Interviewer: The target is a prefoldin subunit from Heimdallarchaeum: MSSPGKLTPEQEKDVQRYYELRQSLDSIRINIQQYEIMKHDSSNALKVVDELDNSTVIYRSTGPILFQSDVETVKKSLTDELERIEVHLSSLQKREKNILNSLKEIQERLKI

The starting antibody Fv, numbered sequentially along each chain, is: VH: EVQLVESGGGVVQPGGSLRLSCAASGFTFSESDFHWVRQAPGKGLEWVSVIYVVGGKTYYADSVKGRFSISRDDSKNSLYLQMNSLRTEDTALYYCAKLIPEDKLIGRPFDEVMDVWGQGTTVTVSS VL: QSVLTQPPSASGTPGQRVTISCSGSSSFSGNYGVNWYQQLPGTAPKLLIYSNNQRPSGVPDRFSGSKSGTSASLAISGLQSEDEADYYCAASDISTPGVFGGGTKLTVL

Designer: Every structure and binding outcome here comes from computation, not measurement.

Interviewer: Does heavy Y52F strengthen the binder's hold on the target?

Designer: No, predicted binding stays roughly where it was. In CDR-H2, the tyrosine hydrogen-bonds to target R84 and packs against V87 and H88. Phenylalanine lacks the hydroxyl and keeps only V87, so that hydrogen bond seems dispensable. The starting design remains the running best.

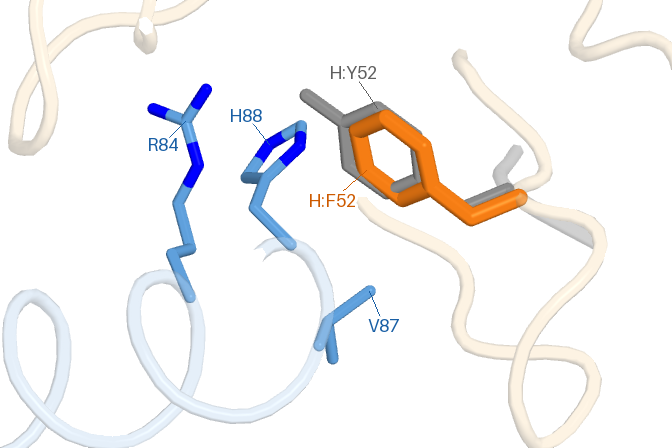
Heavy Y52F near target R84, V87 and H88, with the old side chain gray, the new one orange and target residues blue. Only one of the repeated predictions is pictured each time, with dashes for its possible hydrogen bonds; a bond that most other predictions lack is treated as absent in the text.

Interviewer: In what direction, if any, would heavy V54I move binding?

Designer: It is predicted to stay put. This CDR-H2 valine rests on target S90 and S91, and the longer isoleucine also reaches K94. Brushing a flexible lysine probably adds little, and valine stays.

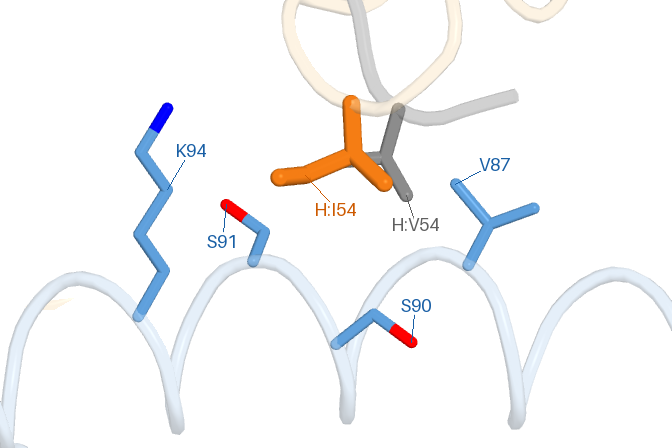
Heavy V54I with target V87, S90, S91 and K94.

Interviewer: Should the heavy E102Y mutant bind worse than the running best?

Designer: No, about the same is expected. The CDR-H3 glutamate packs against target H88 and hydrogen-bonds to it. Tyrosine does both, adding contact with S91 and L92 and a backbone hydrogen bond to N31. Those additions bring no clear benefit, so it is not kept.

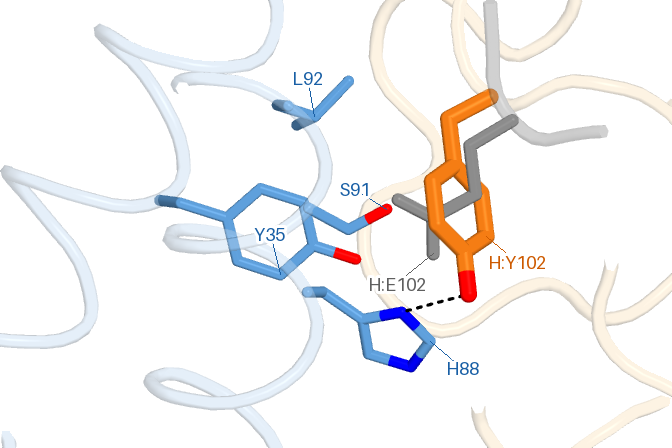
Heavy E102Y with target Y35, H88, S91 and L92.

Interviewer: Does heavy D103E weaken or strengthen binding?

Designer: It strengthens predicted binding, and this mutant becomes the running best. Both acids at this CDR-H3 position lie against target I28 and form a salt bridge with R95. Glutamate's extra methylene may let the charges meet more comfortably, though the unchanged partners leave that uncertain. Elsewhere, heavy Y59 gains a hydrogen bond to target E83, while heavy F110 loses its packing against target Y35.

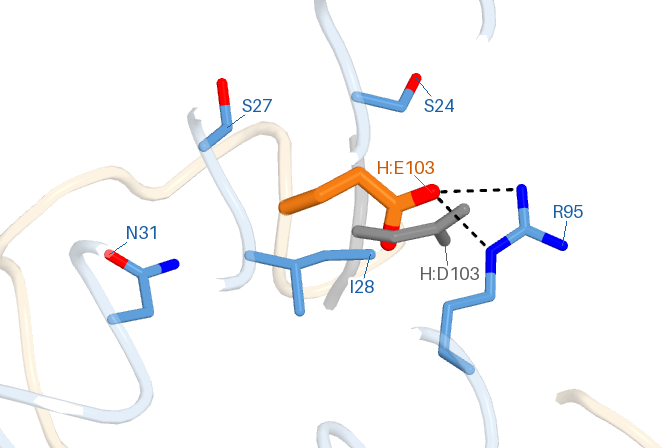
Heavy D103E with target S24, S27, I28, N31 and R95.

Interviewer: Could heavy G55A cost the binder some grip?

Designer: No, the modelled grip stays as before. Neither residue makes lasting contact with the target from this spot in CDR-H2. Heavy F110 picks up target H88, and heavy Y59 loses its bond to target E83. The running best is unchanged.

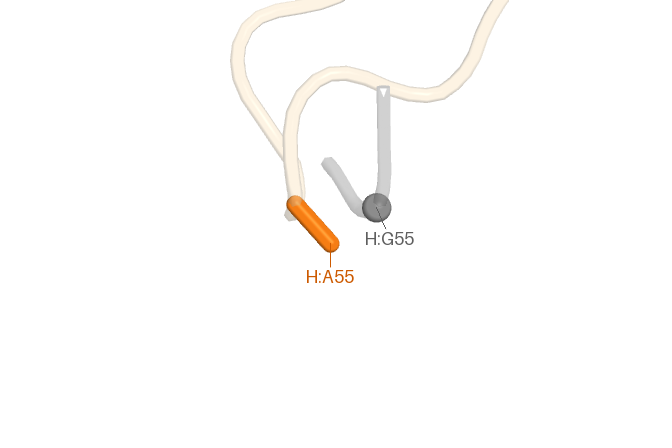
Heavy G55A, with no target residue close enough to draw.

Interviewer: Does heavy F110L strengthen the hold?

Designer: No, predicted binding gets weaker, so phenylalanine stays. Its ring, in CDR-H3, lies against target M38, E81, R84 and I85, and its backbone hydrogen-bonds to Y35. Leucine packs against Y35, M38 and R84 and shifts the backbone bond to R84, but loses E81 and I85. I infer that a broad ring fills this space better, even though heavy L105 gains a backbone bond to target N31 in the mutant.

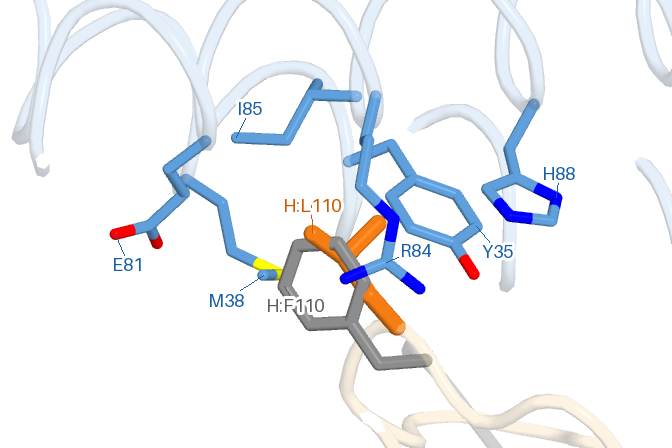
Heavy F110L with target Y35, M38, E81, R84, I85 and H88.

Interviewer: Which way would heavy I106L, light S26W and light I94T together move binding?

Designer: Neither way in the prediction, and none is kept. In CDR-H3, heavy L106 retains target I30 but loses S27. In CDR-L1, light W26 rests on target F67, where serine only grazed T62. In CDR-L3, light T94 gives up packing against target E81 but preserves the backbone bond to R84. Light S95 also gains a hydrogen bond to target D80. Gains and losses may cancel, or each may be small.

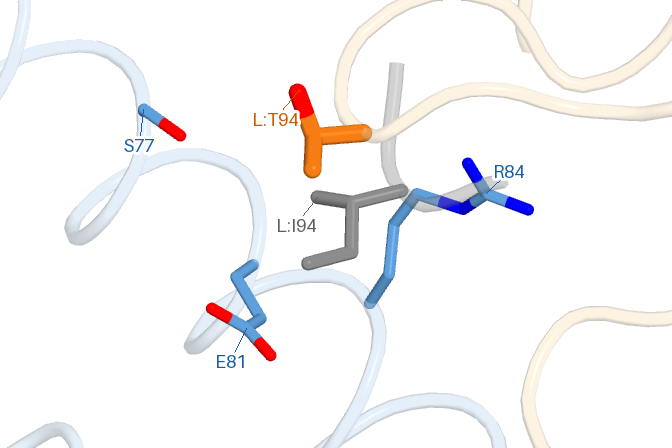
Light I94T with target S77, E81 and R84.

Interviewer: Should heavy Y52R bind worse than the running best?

Designer: Yes, it is predicted to bind far worse, and it is dropped. Tyrosine sits against target V87 and H88, whereas the arginine mutant has no reliable placement, so I cannot describe new contacts. Since phenylalanine is tolerated, the trouble may be losing the ring, or bringing a positive charge near target R84.

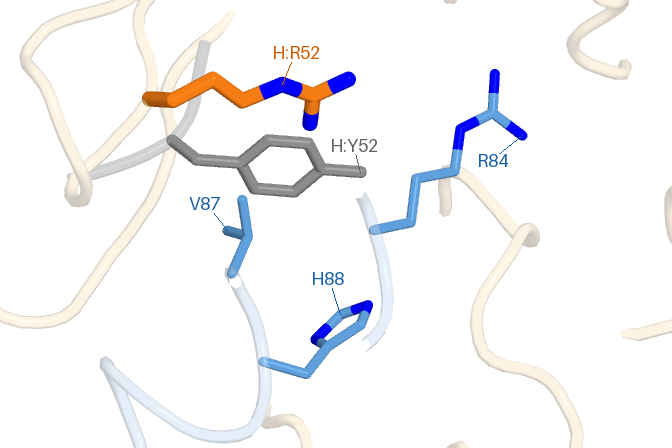
Heavy Y52R with target R84, V87 and H88.

Interviewer: Does heavy I106G weaken or strengthen binding?

Designer: Neither; predicted binding is steady. Isoleucine touches target S27 and I30, and glycine gives up both. Meanwhile heavy E103, P109 and F110 gain packing against target R95, Q34 and Y35 respectively, and heavy E102 loses a backbone bond to target N31. The loop seems able to compensate for the missing side chain. The running best stands.

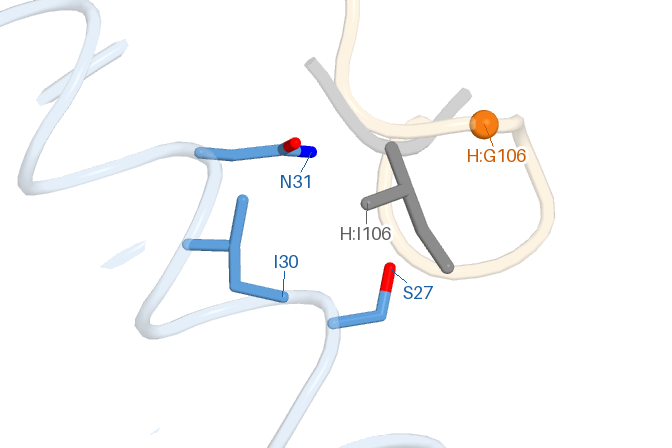
Heavy I106G with target S27, I30 and N31.

Interviewer: Could light N31S loosen the grip?

Designer: No, the computed grip is about the same. Neither asparagine nor serine at this CDR-L1 position steadily touches the target. The bond from heavy Y59 to target E83 again disappears without evident cost, suggesting it matters little. The mutation is not kept.

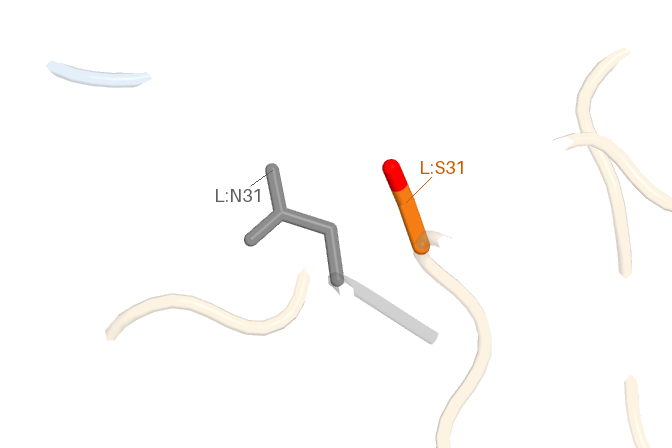
Light N31S, with no target residue near enough to show.

Interviewer: Does heavy L105I strengthen the hold?

Designer: No, predicted binding stays about level, so leucine remains. It only skims target N31 from CDR-H3, while isoleucine makes a backbone hydrogen bond there. Heavy F110 gains target H88, and heavy Y59 loses its bond to target E83. Neither side chain at heavy 105 packs firmly, which may explain the indifference.

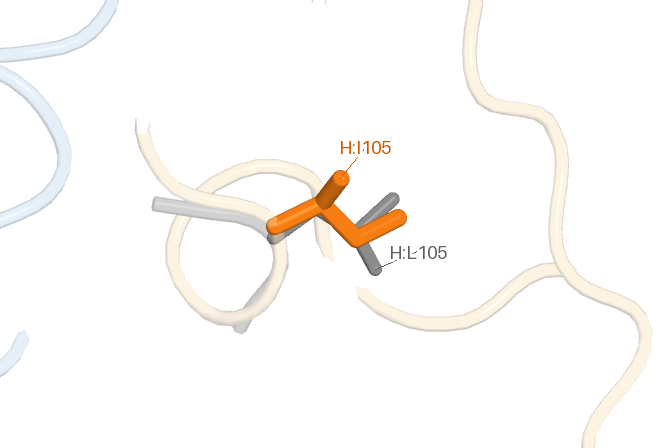
Heavy L105I, with no target residue within drawing range.

Interviewer: In what direction would heavy V53G, G55A and I106G together move binding?

Designer: Upward in the prediction, and all three enter the running best. Heavy 53, in CDR-H2, has no lasting target contact before or after. Heavy A55 now grazes target V87, and heavy G106 gives up target S27 and I30. Elsewhere, heavy E31 gains a hydrogen bond to target N98, heavy V54 reaches target K94, and heavy E103 reaches target S27, while heavy Y59 loses its bond to target E83.

The glycines may let the loops settle differently. Heavy G55A and I106G each make little difference alone, but without heavy V53G on its own, I cannot separate its effect from that of the combination.

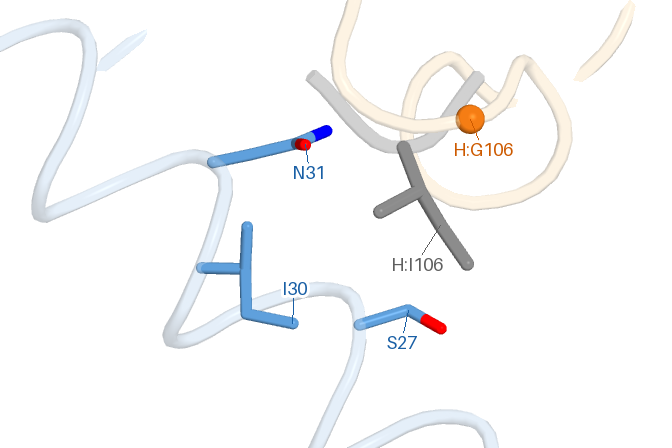
Heavy I106G with target S27, I30 and N31.

Interviewer: Should a mutant with heavy E31I, heavy F110L and light F28Y bind worse than the running best?

Designer: Yes, far worse is expected, and it is set aside. In CDR-H1, heavy I31 loses the hydrogen bond to target N98 and only brushes that helix. Heavy L110 keeps target Y35 and H88 but loses M38, R84 and I85. Light 28, in CDR-L1, has no steady contact either way. Heavy E102 also loses a hydrogen bond to target Y35, while heavy E112 gains one to target H88. Heavy F110L probably contributes, given its result alone, but may not explain the whole drop.

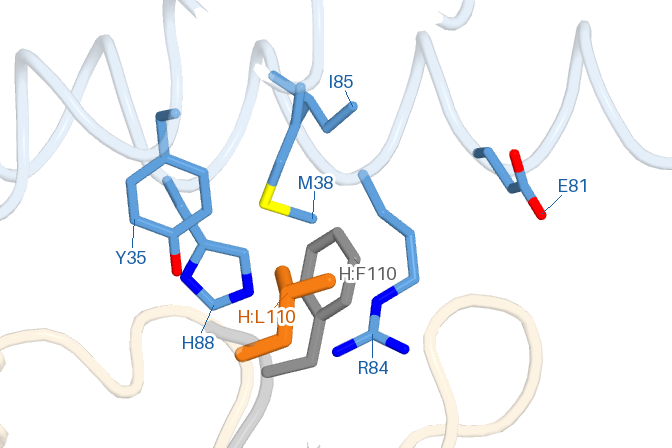
Heavy F110L with target Y35, M38, E81, R84, I85 and H88.

Interviewer: Do heavy E31Y, heavy E103H and light I94R together weaken or strengthen binding?

Designer: They weaken predicted binding and are not kept. Heavy Y31 preserves the hydrogen bond to target N98. Heavy H103 packs against target S24, S27, I28 and R95, but the salt bridge to R95 is gone. Light R94 forms a salt bridge with target E81, giving up packing against D80 and E81 and the backbone bond to R84. Either loss could matter, and new contacts from heavy G107 and P109 to target N31 and Q34 do not appear to make up for them.

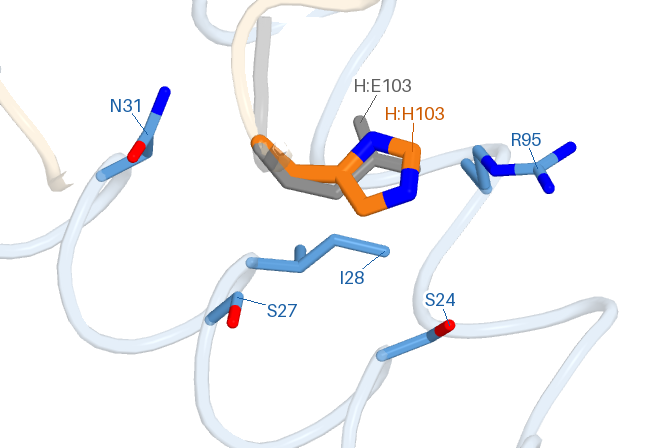
Heavy E103H with target S24, S27, I28, N31 and R95.

Interviewer: Could heavy P101H cost some grip?

Designer: No, the modelled grip tightens, making this the running best. The CDR-H3 proline hardly reaches target R95, whereas histidine packs against it. A flat ring can lie well against arginine, and removing proline may also free the backbone. Heavy Y59 regains its bond to target E83, and heavy Y52 loses contact with target H88.

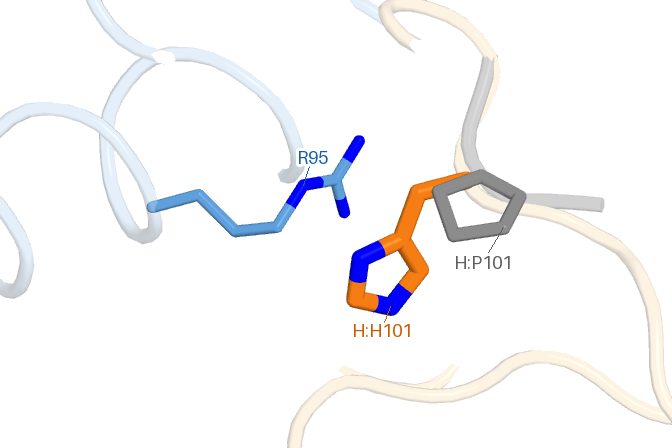
Heavy P101H with target R95.

Interviewer: Do heavy Y52L, G107D and F110W together strengthen the hold?

Designer: No, predicted binding gets far weaker, and the running best stands. The binder takes a different pose. Heavy L52 touches target S90 and S91 as well as V87. In CDR-H3, heavy D107 loses glycine's backbone bond to target Q34 and only skims S24 and S27. Heavy W110 leaves the phenylalanine's site for target S27 and N31, with a backbone bond to R95. Added bulk or charge may disrupt the loop's fit, but no single mutation can be blamed.

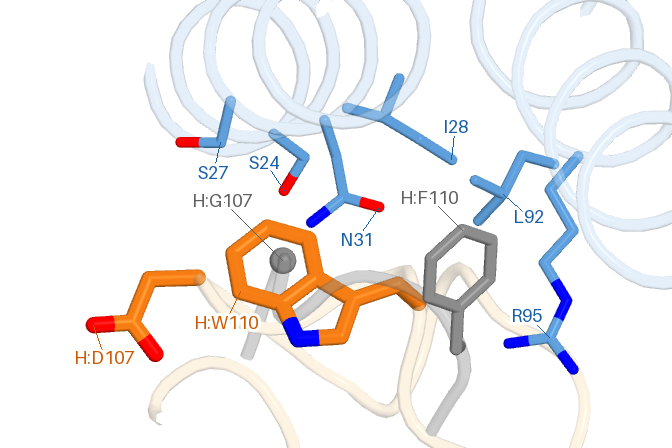
Heavy F110W and G107D with target S24, S27, I28, N31, L92 and R95, the old binder overlaid on the new pose.

Interviewer: Which design is best overall?

Designer: The one carrying heavy V53G, G55A, P101H, D103E and I106G. It is predicted to bind far better than the start, with moderate confidence in its interface.

Its sequence is: VH: EVQLVESGGGVVQPGGSLRLSCAASGFTFSESDFHWVRQAPGKGLEWVSVIYGVAGKTYYADSVKGRFSISRDDSKNSLYLQMNSLRTEDTALYYCAKLIHEEKLGGRPFDEVMDVWGQGTTVTVSS VL: QSVLTQPPSASGTPGQRVTISCSGSSSFSGNYGVNWYQQLPGTAPKLLIYSNNQRPSGVPDRFSGSKSGTSASLAISGLQSEDEADYYCAASDISTPGVFGGGTKLTVL

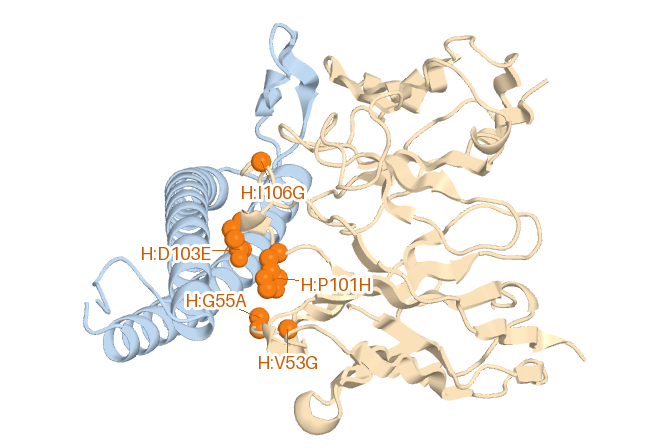
The whole final complex, with the target pale blue, the binder pale orange and side chains that differ from the start as orange spheres.

Interviewer: What does this target want from a binder?

Designer: The predictions favor a CDR-H3 that spans two helical stretches of the target. They favor phenylalanine at heavy 110, among target Y35, M38, E81, R84, I85 and H88. At target R95, they prefer glutamate at heavy 103 for the salt bridge and histidine at heavy 101 for packing. Against target V87, an uncharged aromatic ring suits heavy 52, with or without a hydroxyl.

The best model also pairs heavy K57 with target E83 and heavy E112 with target R84, and offers R84 backbone bonds from light D93 and I94, though their individual worth is untested. Heavy 102 can meet target H88 with glutamate or tyrosine. Small residues at heavy 53, 55 and 106 are favored as a set.

The predictions argue against arginine at heavy 52 and leucine at heavy 110. Less certainly, because the mutations come in groups, they discourage losing the acid at heavy 103, placing arginine at light 94, or enlarging heavy 107 and 110. Extra contacts at the margins, such as those from heavy I54, bring little predicted gain.